The target is the bacterial UPF0102 protein CAAU_1667.

Target sequence: MFNKKKLGYLGEEIASRYLINKGYLIIQKNFRTKFGEIDIIARDGRYLVFVEVKLRKSLNLGYPREAVDYYKQQRIRNLANLYLAKKRIKDAFIRFDVVEIMLDENENVKSIYLIQNAFE

Starting nanobody, numbered sequentially along the chain: EVQLVESGGGLVQPGRSLTLSCAASGFTSRISAMGWYRQAPGKQRELVAAIQDGVTYLADSVKGRFTISRDNAKNSIYLQMNSLRPEDTALYYCAARKPLSVHLYWGQGTQVTVSS

Here is the predicted structure of the unmutated complex.
């Protein structure tokens, strides 16, 4: 539990700094509701972007990368709509991105992969 | 009332340098991000440089030639533009954002013209 929470903060901080370096403007981290949370909300040009951060350890077993599953996608869509309503945003171009961070055994970052428009 | 005032634009020959400044006033809370956009005639406004939480962004077209810096005591940012090219000719706008706001505040712009 303690390591999981520490890894969660680490992943979001790493992703946030990575996104800023790519020209995103971070609006908010950890938008939480009773229905779930969105990891990062940012602006990328005309897009309001809802970002899911996936923090994974490097595996030598060759497990395939997995997309955000259907139920998680639906939850994120619902939370994005709630955010738009809360902020009274009517005419936004929205996008859903994924930042995948691969760590080694010592929790050092091996790679960061940004998937823009990961689902609709 | 939030105000952003740009300065430092002008007419310069290719290969020369300019420093743009932007001073922010009227913010009651901390400014989360500041940056520079530019708009060339007939083109859309584009992000050139930004700084947020000590992390900087530079557009690929200006990497190695431009740098951005921030002076929190003066609530100001600066764009150092070296090795200027004719394609850098544009109206340069300062932009800023308050924490948790989706909206950008804009300055009036300062013209940079690079020609022989």
């Amino acid at each position: 539990m303690f390591n999981k929470k520490k890894l969660g903060y680490l992943g979001e901080e790493i992703a946030s700094r990575y996104l800023i370096n790519k020209g995103y403007l971070i609006i908010q981290k950890n938008f939480r509701t009773k229905f779930g949370e969105i990891d990062i909300i940012a602006r990328d040009g005309r897009y309001l972007v809802f970002v899911e951060v996936k923090l994974r350890k490097s595996l030598n077993l060759g497990y395939p990368r997995e997309a955000v599953d259907y139920y998680k996608q639906q939850r994120i869509r619902n939370l994005a709509n709630l955010y738009l309503a809360k902020k009274r945003i009517k005419d936004a171009f929205i996008r859903f991105d994924v930042v995948e961070i691969m760590l080694d055994e010592n929790e050092n970052v091996k790679s960061i992969y940004l998937i823009q428009n990961a689902f609709e | 009332e939030v105000q952003l005032v740009e300065s430092g634009g002008g007419l310069v020959q290719p290969g020369r340098s300019l420093t743009l400044s932007c001073a922010a006033s009227g913010f009651t809370s901390r400014i989360s991000a500041m940056g520079w956009y530019r708009q060339a005639p007939g083109k859309q406004r584009e992000l050139v440089a930004a700084i947020q939480d000590g992390v900087t962004y530079l557009a690929d077209s200006v990497k190695g030639r431009f740098t951005i810096s921030r002076d929190n005591a003066k609530n100001s940012i600066y764009l150092q533009m070296n090795s200027l090219r004719p394609e850098d000719t544009a109206l340069y706008y300062c932009a800023a954002r308050k924490p948790l706001s989706v909206h950008l505040y804009w300055g009036q712009g300062t013209q940079v013209t690079v020609s022989s």

All structures and binding effects here are computed estimates that only experiments could confirm.

The first design carried Tyr57Met in CDR2, which was predicted to diminish binding sharply. In the starting nanobody, which served as the parent, Tyr57 lay against the target's Lys22 and Gly23, where a helix gives way to a loop. With methionine, the complex could not be modelled reliably. Glycine leaves its backbone exposed, and a flat ring may cover that surface better than a flexible chain.

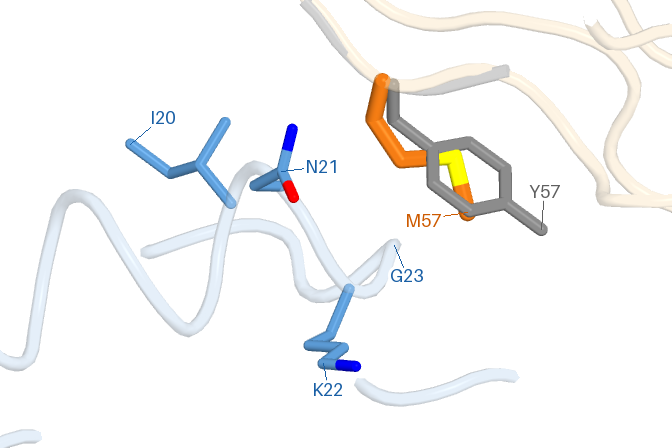
Tyr57Met overlaid on the parent's pose, with the old side chain in gray, the new one in orange and target residues Ile20, Asn21, Lys22 and Gly23 in blue. Throughout, dashed lines are the polar contacts of just the one model drawn; the description keeps to bonds found in a majority of the models.

Gln52Arg, also in CDR2, was predicted to diminish binding greatly. The parent's glutamine rested on target Ile20 and Ile26 and formed a hydrogen bond to the backbone of Ile26. The arginine design found no dependable position on the target. A neutral amide probably suits this largely nonpolar spot, where a longer, charged side chain would be hard to accommodate.

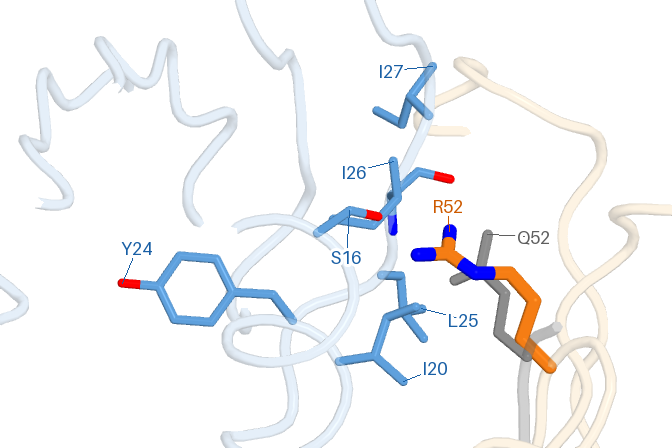
Gln52Arg superimposed on the parent's pose, near target residues including Ile20, Leu25 and Ile26.

In CDR3, the swap Leu100Phe was predicted to diminish binding. Leu100 had touched target Gln28 while its backbone made a hydrogen bond to target Lys87. Phenylalanine kept the position hydrophobic but changed its shape, and without a trustworthy model of the new complex, the cause of the loss remained unclear.

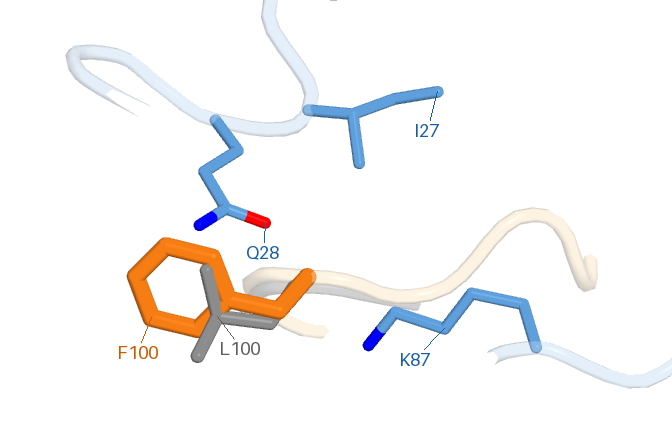
Leu100Phe placed on the parent's pose beside target Ile27, Gln28 and Lys87.

The next design combined Val55Pro and Tyr57Phe in CDR2 with Ser101Glu in CDR3, and its predicted binding was greatly diminished. In the parent, Val55 sat against Arg17, Ile20 and Asn21 of the target helix, Tyr57 covered the end of that helix, and Ser101 only grazed target Ile27. No convincing bound arrangement emerged after the swaps. Proline restricts the backbone and phenylalanine lacks tyrosine's hydroxyl, but this design alone could not show which change mattered.

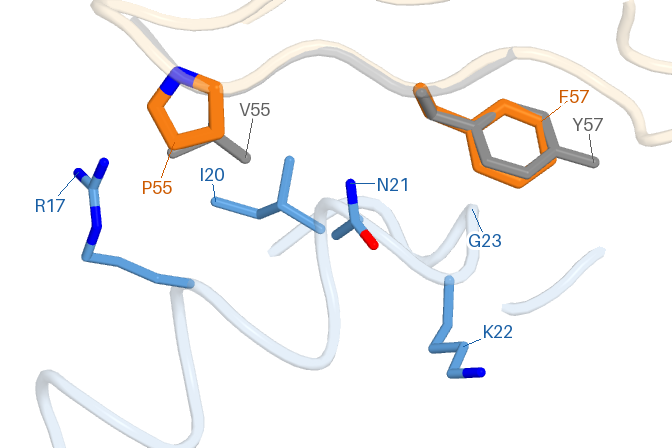
Val55Pro and Tyr57Phe overlaid on the parent's pose, with target Arg17 and Ile20 through Gly23.

On its own, Ser101Glu was predicted to boost binding strongly, and this design became the parent. Glutamate merely brushed target Ile27, as serine had, so direct contacts did not explain the gain. Longer-range attraction to a target site rich in lysine and arginine is one possibility. The result also pointed to one or both CDR2 swaps as the source of the preceding loss.

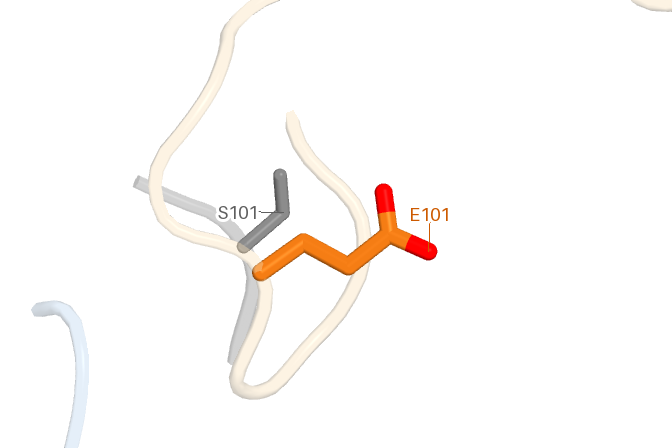
Ser101Glu, with no target residue near enough to be drawn.

Together, Tyr57Asn in CDR2 and Leu100Met and Val102Ala in CDR3 were predicted to diminish binding severely against the new parent. Val102 had nestled among target Ile27, Tyr83 and Ile89, while Tyr57 met target Lys22 and Gly23, and Leu100 met target Gln28. The altered nanobody could not be placed with confidence. Shrinking both Tyr57 and Val102 plausibly removed packing surface from two parts of the interface, although the individual effects were inseparable.

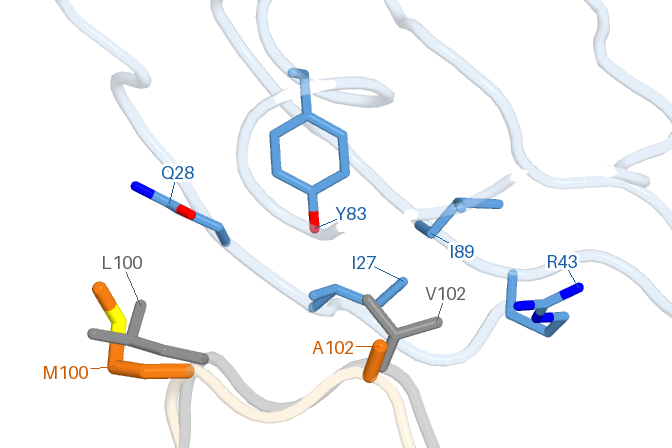
Leu100Met and Val102Ala on the parent's pose, with target Ile27, Gln28, Arg43, Tyr83 and Ile89.

Val102Ile left predicted binding essentially unchanged. Isoleucine met the same target residues as valine, namely Ile27, Tyr83 and Ile89. This hydrophobic patch apparently had room for another carbon, but the addition reached no new partner. The parent kept its valine.

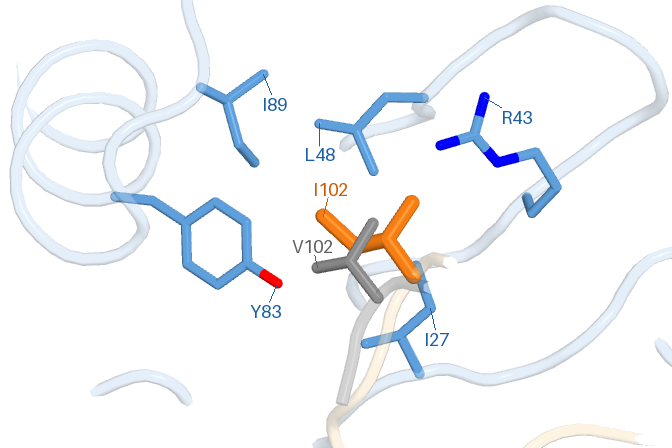
Val102Ile among target Ile27, Arg43, Leu48, Tyr83 and Ile89.

Three CDR2 swaps, Gln52Tyr, Thr56Leu and Tyr57Trp, were jointly predicted to diminish binding by a wide margin. The parent had hydrogen bonds from Gln52 to the backbone of target Ile26 and from the Thr56 backbone to target Asn21, alongside the packing of Tyr57. All three replacements were bulkier, and no reliable complex resulted. Crowding may have disrupted this closely fitted stretch, though no single swap could be blamed.

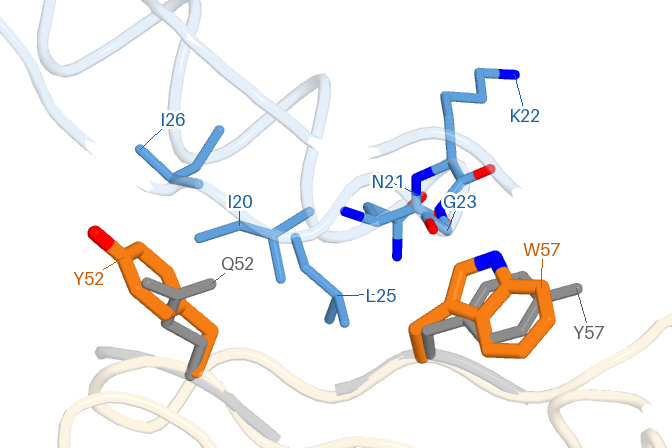
Gln52Tyr and Tyr57Trp superimposed on the parent's pose, with target Ile20 through Gly23, Leu25 and Ile26.

With Glu101Trp in CDR3, predicted binding diminished. Glutamate had made only glancing contact with target Ile27, and tryptophan made no lasting contact at all. A large hydrophobic ring offers little without a surface to lie on. The loss was also consistent with a useful role for the negative charge, and Glu101 stayed.

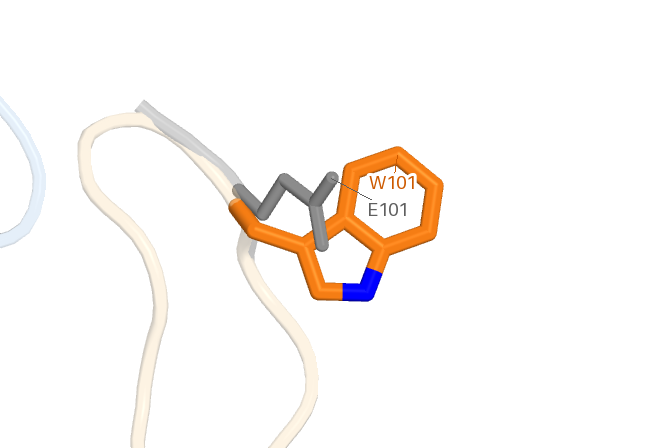
Glu101Trp, with no target residue within drawing distance.

A design bearing Asp53Glu and Val55Trp in CDR2 and Arg97Trp in CDR3 was predicted to diminish binding. The backbone of Asp53 had hydrogen-bonded to target Arg17, whereas the longer Glu53 put its negative charge near that of target Glu13. Trp55 retained only Arg17 of valine's three partners on the target helix, and neighbouring Thr56 lost its bond to target Asn21. Trp97 leaned on target Leu25, giving up arginine's contact with target Ile27 and its hydrogen bond to the Ile26 backbone. Repulsion, poorer packing and lost bonds could each have contributed.

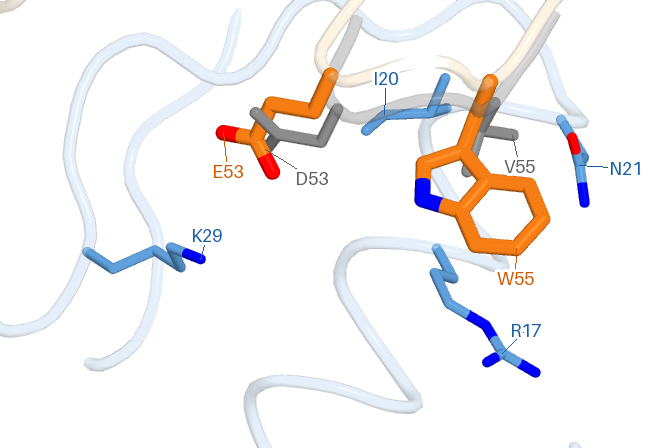
Val55Trp and Asp53Glu with target Arg17, Ile20, Asn21 and Lys29.

The single swap Tyr57Leu was predicted to diminish binding steeply. Where tyrosine had covered target Lys22 and Gly23, leucine yielded no credible bound model. Methionine had behaved similarly, so hydrophobicity alone seemed insufficient here. Tyrosine's flat shape, its hydroxyl or both may have been needed.

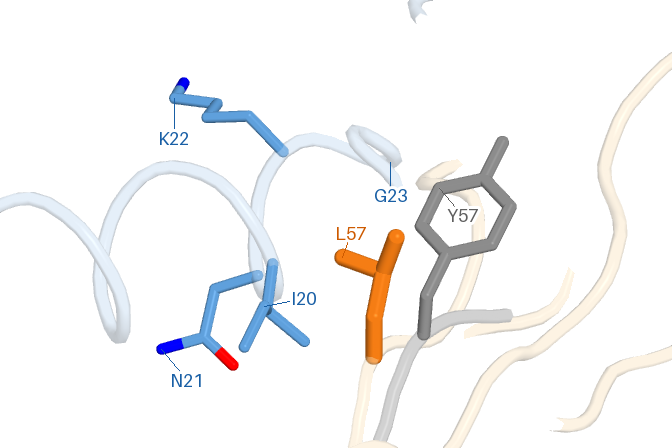
Tyr57Leu next to target Ile20, Asn21, Lys22 and Gly23.

Asp53Asn in CDR2 greatly diminished predicted binding. The parent's Asp53 bonded to target Arg17 through its backbone, and the asparagine design had no well-defined placement. Because asparagine is nearly the same size and has the same backbone, that bond alone did not explain the result. Aspartate's charge may have attracted the arginine or helped hold the CDR2 loop in shape.

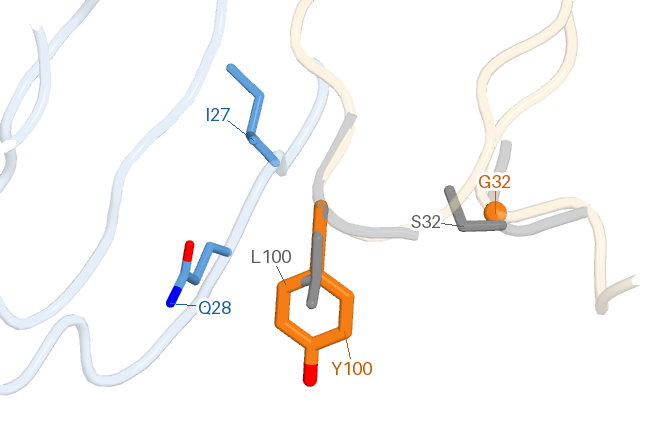
Asp53Asn shown with target Ile20.

Ser32Gly in CDR1, combined with Leu100Tyr and His103Asp in CDR3, was predicted to make little difference to binding. Nanobody positions 32 and 103 had no persistent target contact before or after. Tyr100 preserved leucine's interactions with target Gln28 and Lys87 and added a hydrogen bond between its backbone and that of target Ile27. A ring could therefore fit at position 100, at least in this company, but the extra bond brought no net gain. None of the swaps was kept from this design.

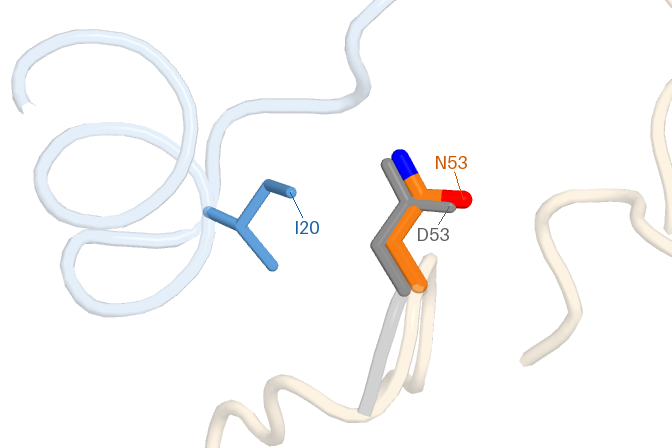
Leu100Tyr and Ser32Gly with target Ile27 and Gln28.

Next came Ala50Val and Asp53Ser in CDR2 with Leu100Phe in CDR3, a set predicted to diminish binding drastically. Ala50 had lightly touched target Leu25, Asp53 had engaged target Arg17, and Leu100 had met target Gln28 and Lys87. The new complex was too uncertain to interpret. Both Leu100Phe and removal of the charge at position 53 had been unfavorable separately, so the loss said little about Ala50Val.

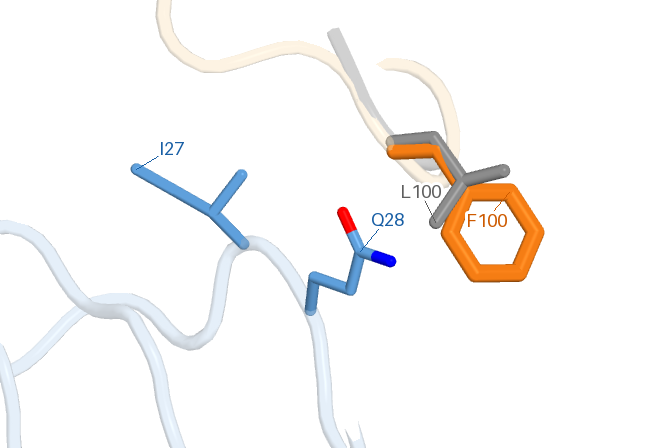
Leu100Phe overlaid on the parent's pose near target Ile27 and Gln28.

The CDR3 combination of Arg97Tyr, Val102Trp and His103Asp was predicted to boost binding, and all three joined Glu101 in a new parent. Tyr97 lay across Leu25 and Ile27 of the target strand and hydrogen-bonded to the Ile27 backbone, replacing arginine's bond to Ile26. Trp102 gave up valine's contacts with target Ile27 and Tyr83, kept Ile89, and reached Arg43, Tyr47, Leu48 and Ala92, with its backbone bonding to Arg43. The nanobody's Leu100 also gained a backbone-to-backbone bond with target Ile27, while position 103 still had no stable contact. Broader coverage of nonpolar surface was a likely reason for the gain, though the credit could not be assigned to one swap.

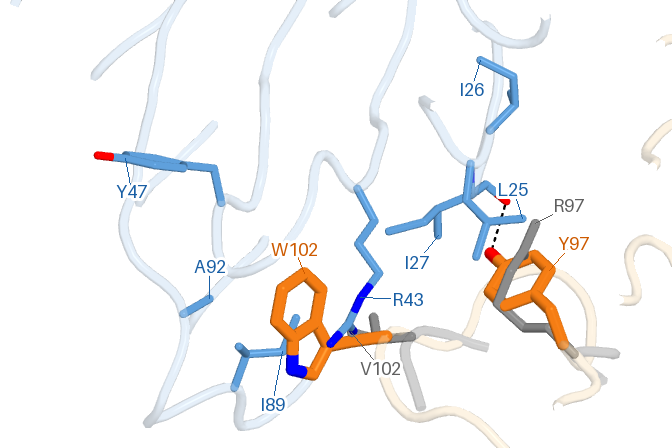
Val102Trp and Arg97Tyr with target residues including Leu25, Ile27, Arg43, Tyr47, Ile89 and Ala92.

Against this parent, Ala33Val in CDR1 with Pro99Lys and Trp102Tyr in CDR3 was predicted to diminish binding heavily. Val33 skimmed target Ile26 as well as Leu25, and Lys99 lost proline's faint contact with target Ile27. Tyr102 kept the backbone bond to target Arg43 but packed only against Leu48 and Ile89. Although Tyr97 gained packing and a hydrogen bond with target Arg43, both Val55 and Thr56 lost their hold on target Asn21, and Leu100 lost its bond to target Ile27. The smaller ring or the removal of a rigid proline may have shifted how the whole nanobody sat.

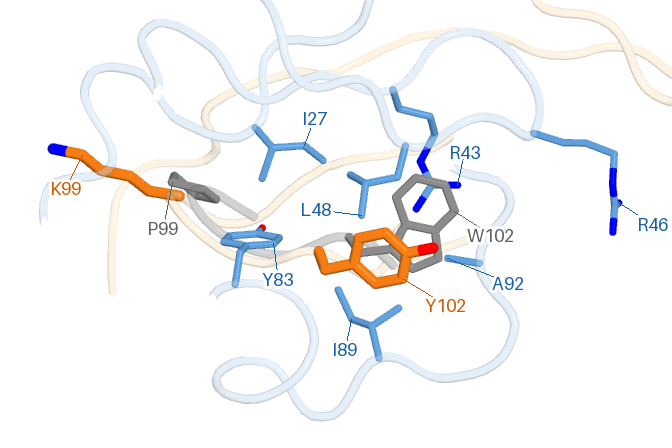
Trp102Tyr and Pro99Lys with target residues including Ile27, Arg43, Leu48 and Ile89.

Tyr97Met in CDR3 was predicted to boost binding and was carried forward. Methionine kept tyrosine's packing against target Leu25 and Ile27 but made no hydrogen bond to the Ile27 backbone. That bond was apparently dispensable. A flexible, nonpolar chain may fit these two branched side chains more comfortably than a rigid ring.

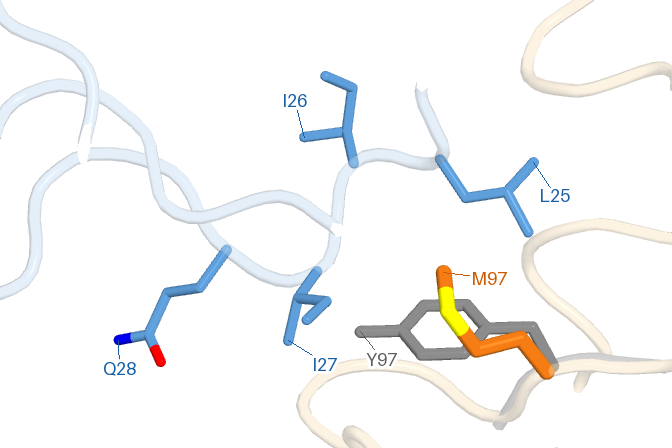
Tyr97Met beside target Leu25, Ile26, Ile27 and Gln28.

That design was the best overall. It differed from the start by Arg97Met, Ser101Glu, Val102Trp and His103Asp, which together were predicted to boost binding greatly, and its interface was modelled with confidence.

Final nanobody sequence: EVQLVESGGGLVQPGRSLTLSCAASGFTSRISAMGWYRQAPGKQRELVAAIQDGVTYLADSVKGRFTISRDNAKNSIYLQMNSLRPEDTALYYCAAMKPLEWDLYWGQGTQVTVSS

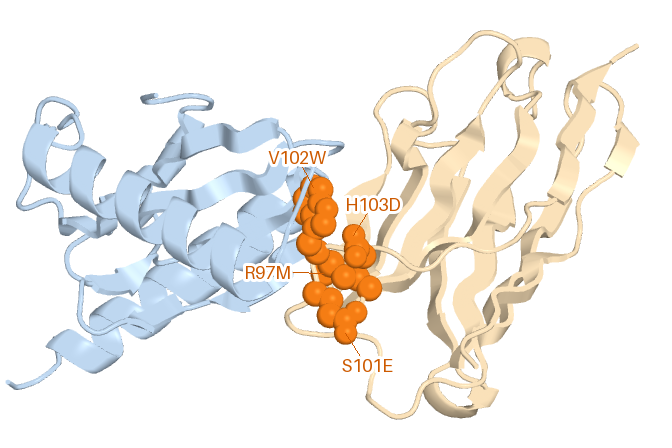
The whole final complex, with the target in pale blue, the nanobody in pale orange and the side chains that differ from the start as orange spheres.

For this target, the predictions favor preserving the nanobody's CDR2. Gln52 supplies an amide for the backbone of target Ile26, and Asp53 a short acidic side chain near target Arg17. Compact Val55 and the Thr56 backbone hold the target helix, while the Tyr57 ring covers its end and framework Leu47 meets target Gly23. Every design that altered CDR2 diminished predicted binding, with the clearest evidence coming from single swaps at positions 52, 53 and 57.

In CDR3, the predictions favor a flexible hydrophobic side chain at position 97 against target Leu25 and Ile27, leucine at 100 with its backbone bonded to target Ile27 and Lys87, and glutamate at 101 despite its minimal contact. Tryptophan at 102 appears to suit the broad patch around target Arg43, Leu48 and Ile89, although neither it nor Asp103 was tested alone. The clearest choices to avoid are arginine at 52, asparagine at 53, aliphatic replacements for Tyr57, phenylalanine at 100 and tryptophan in place of Glu101.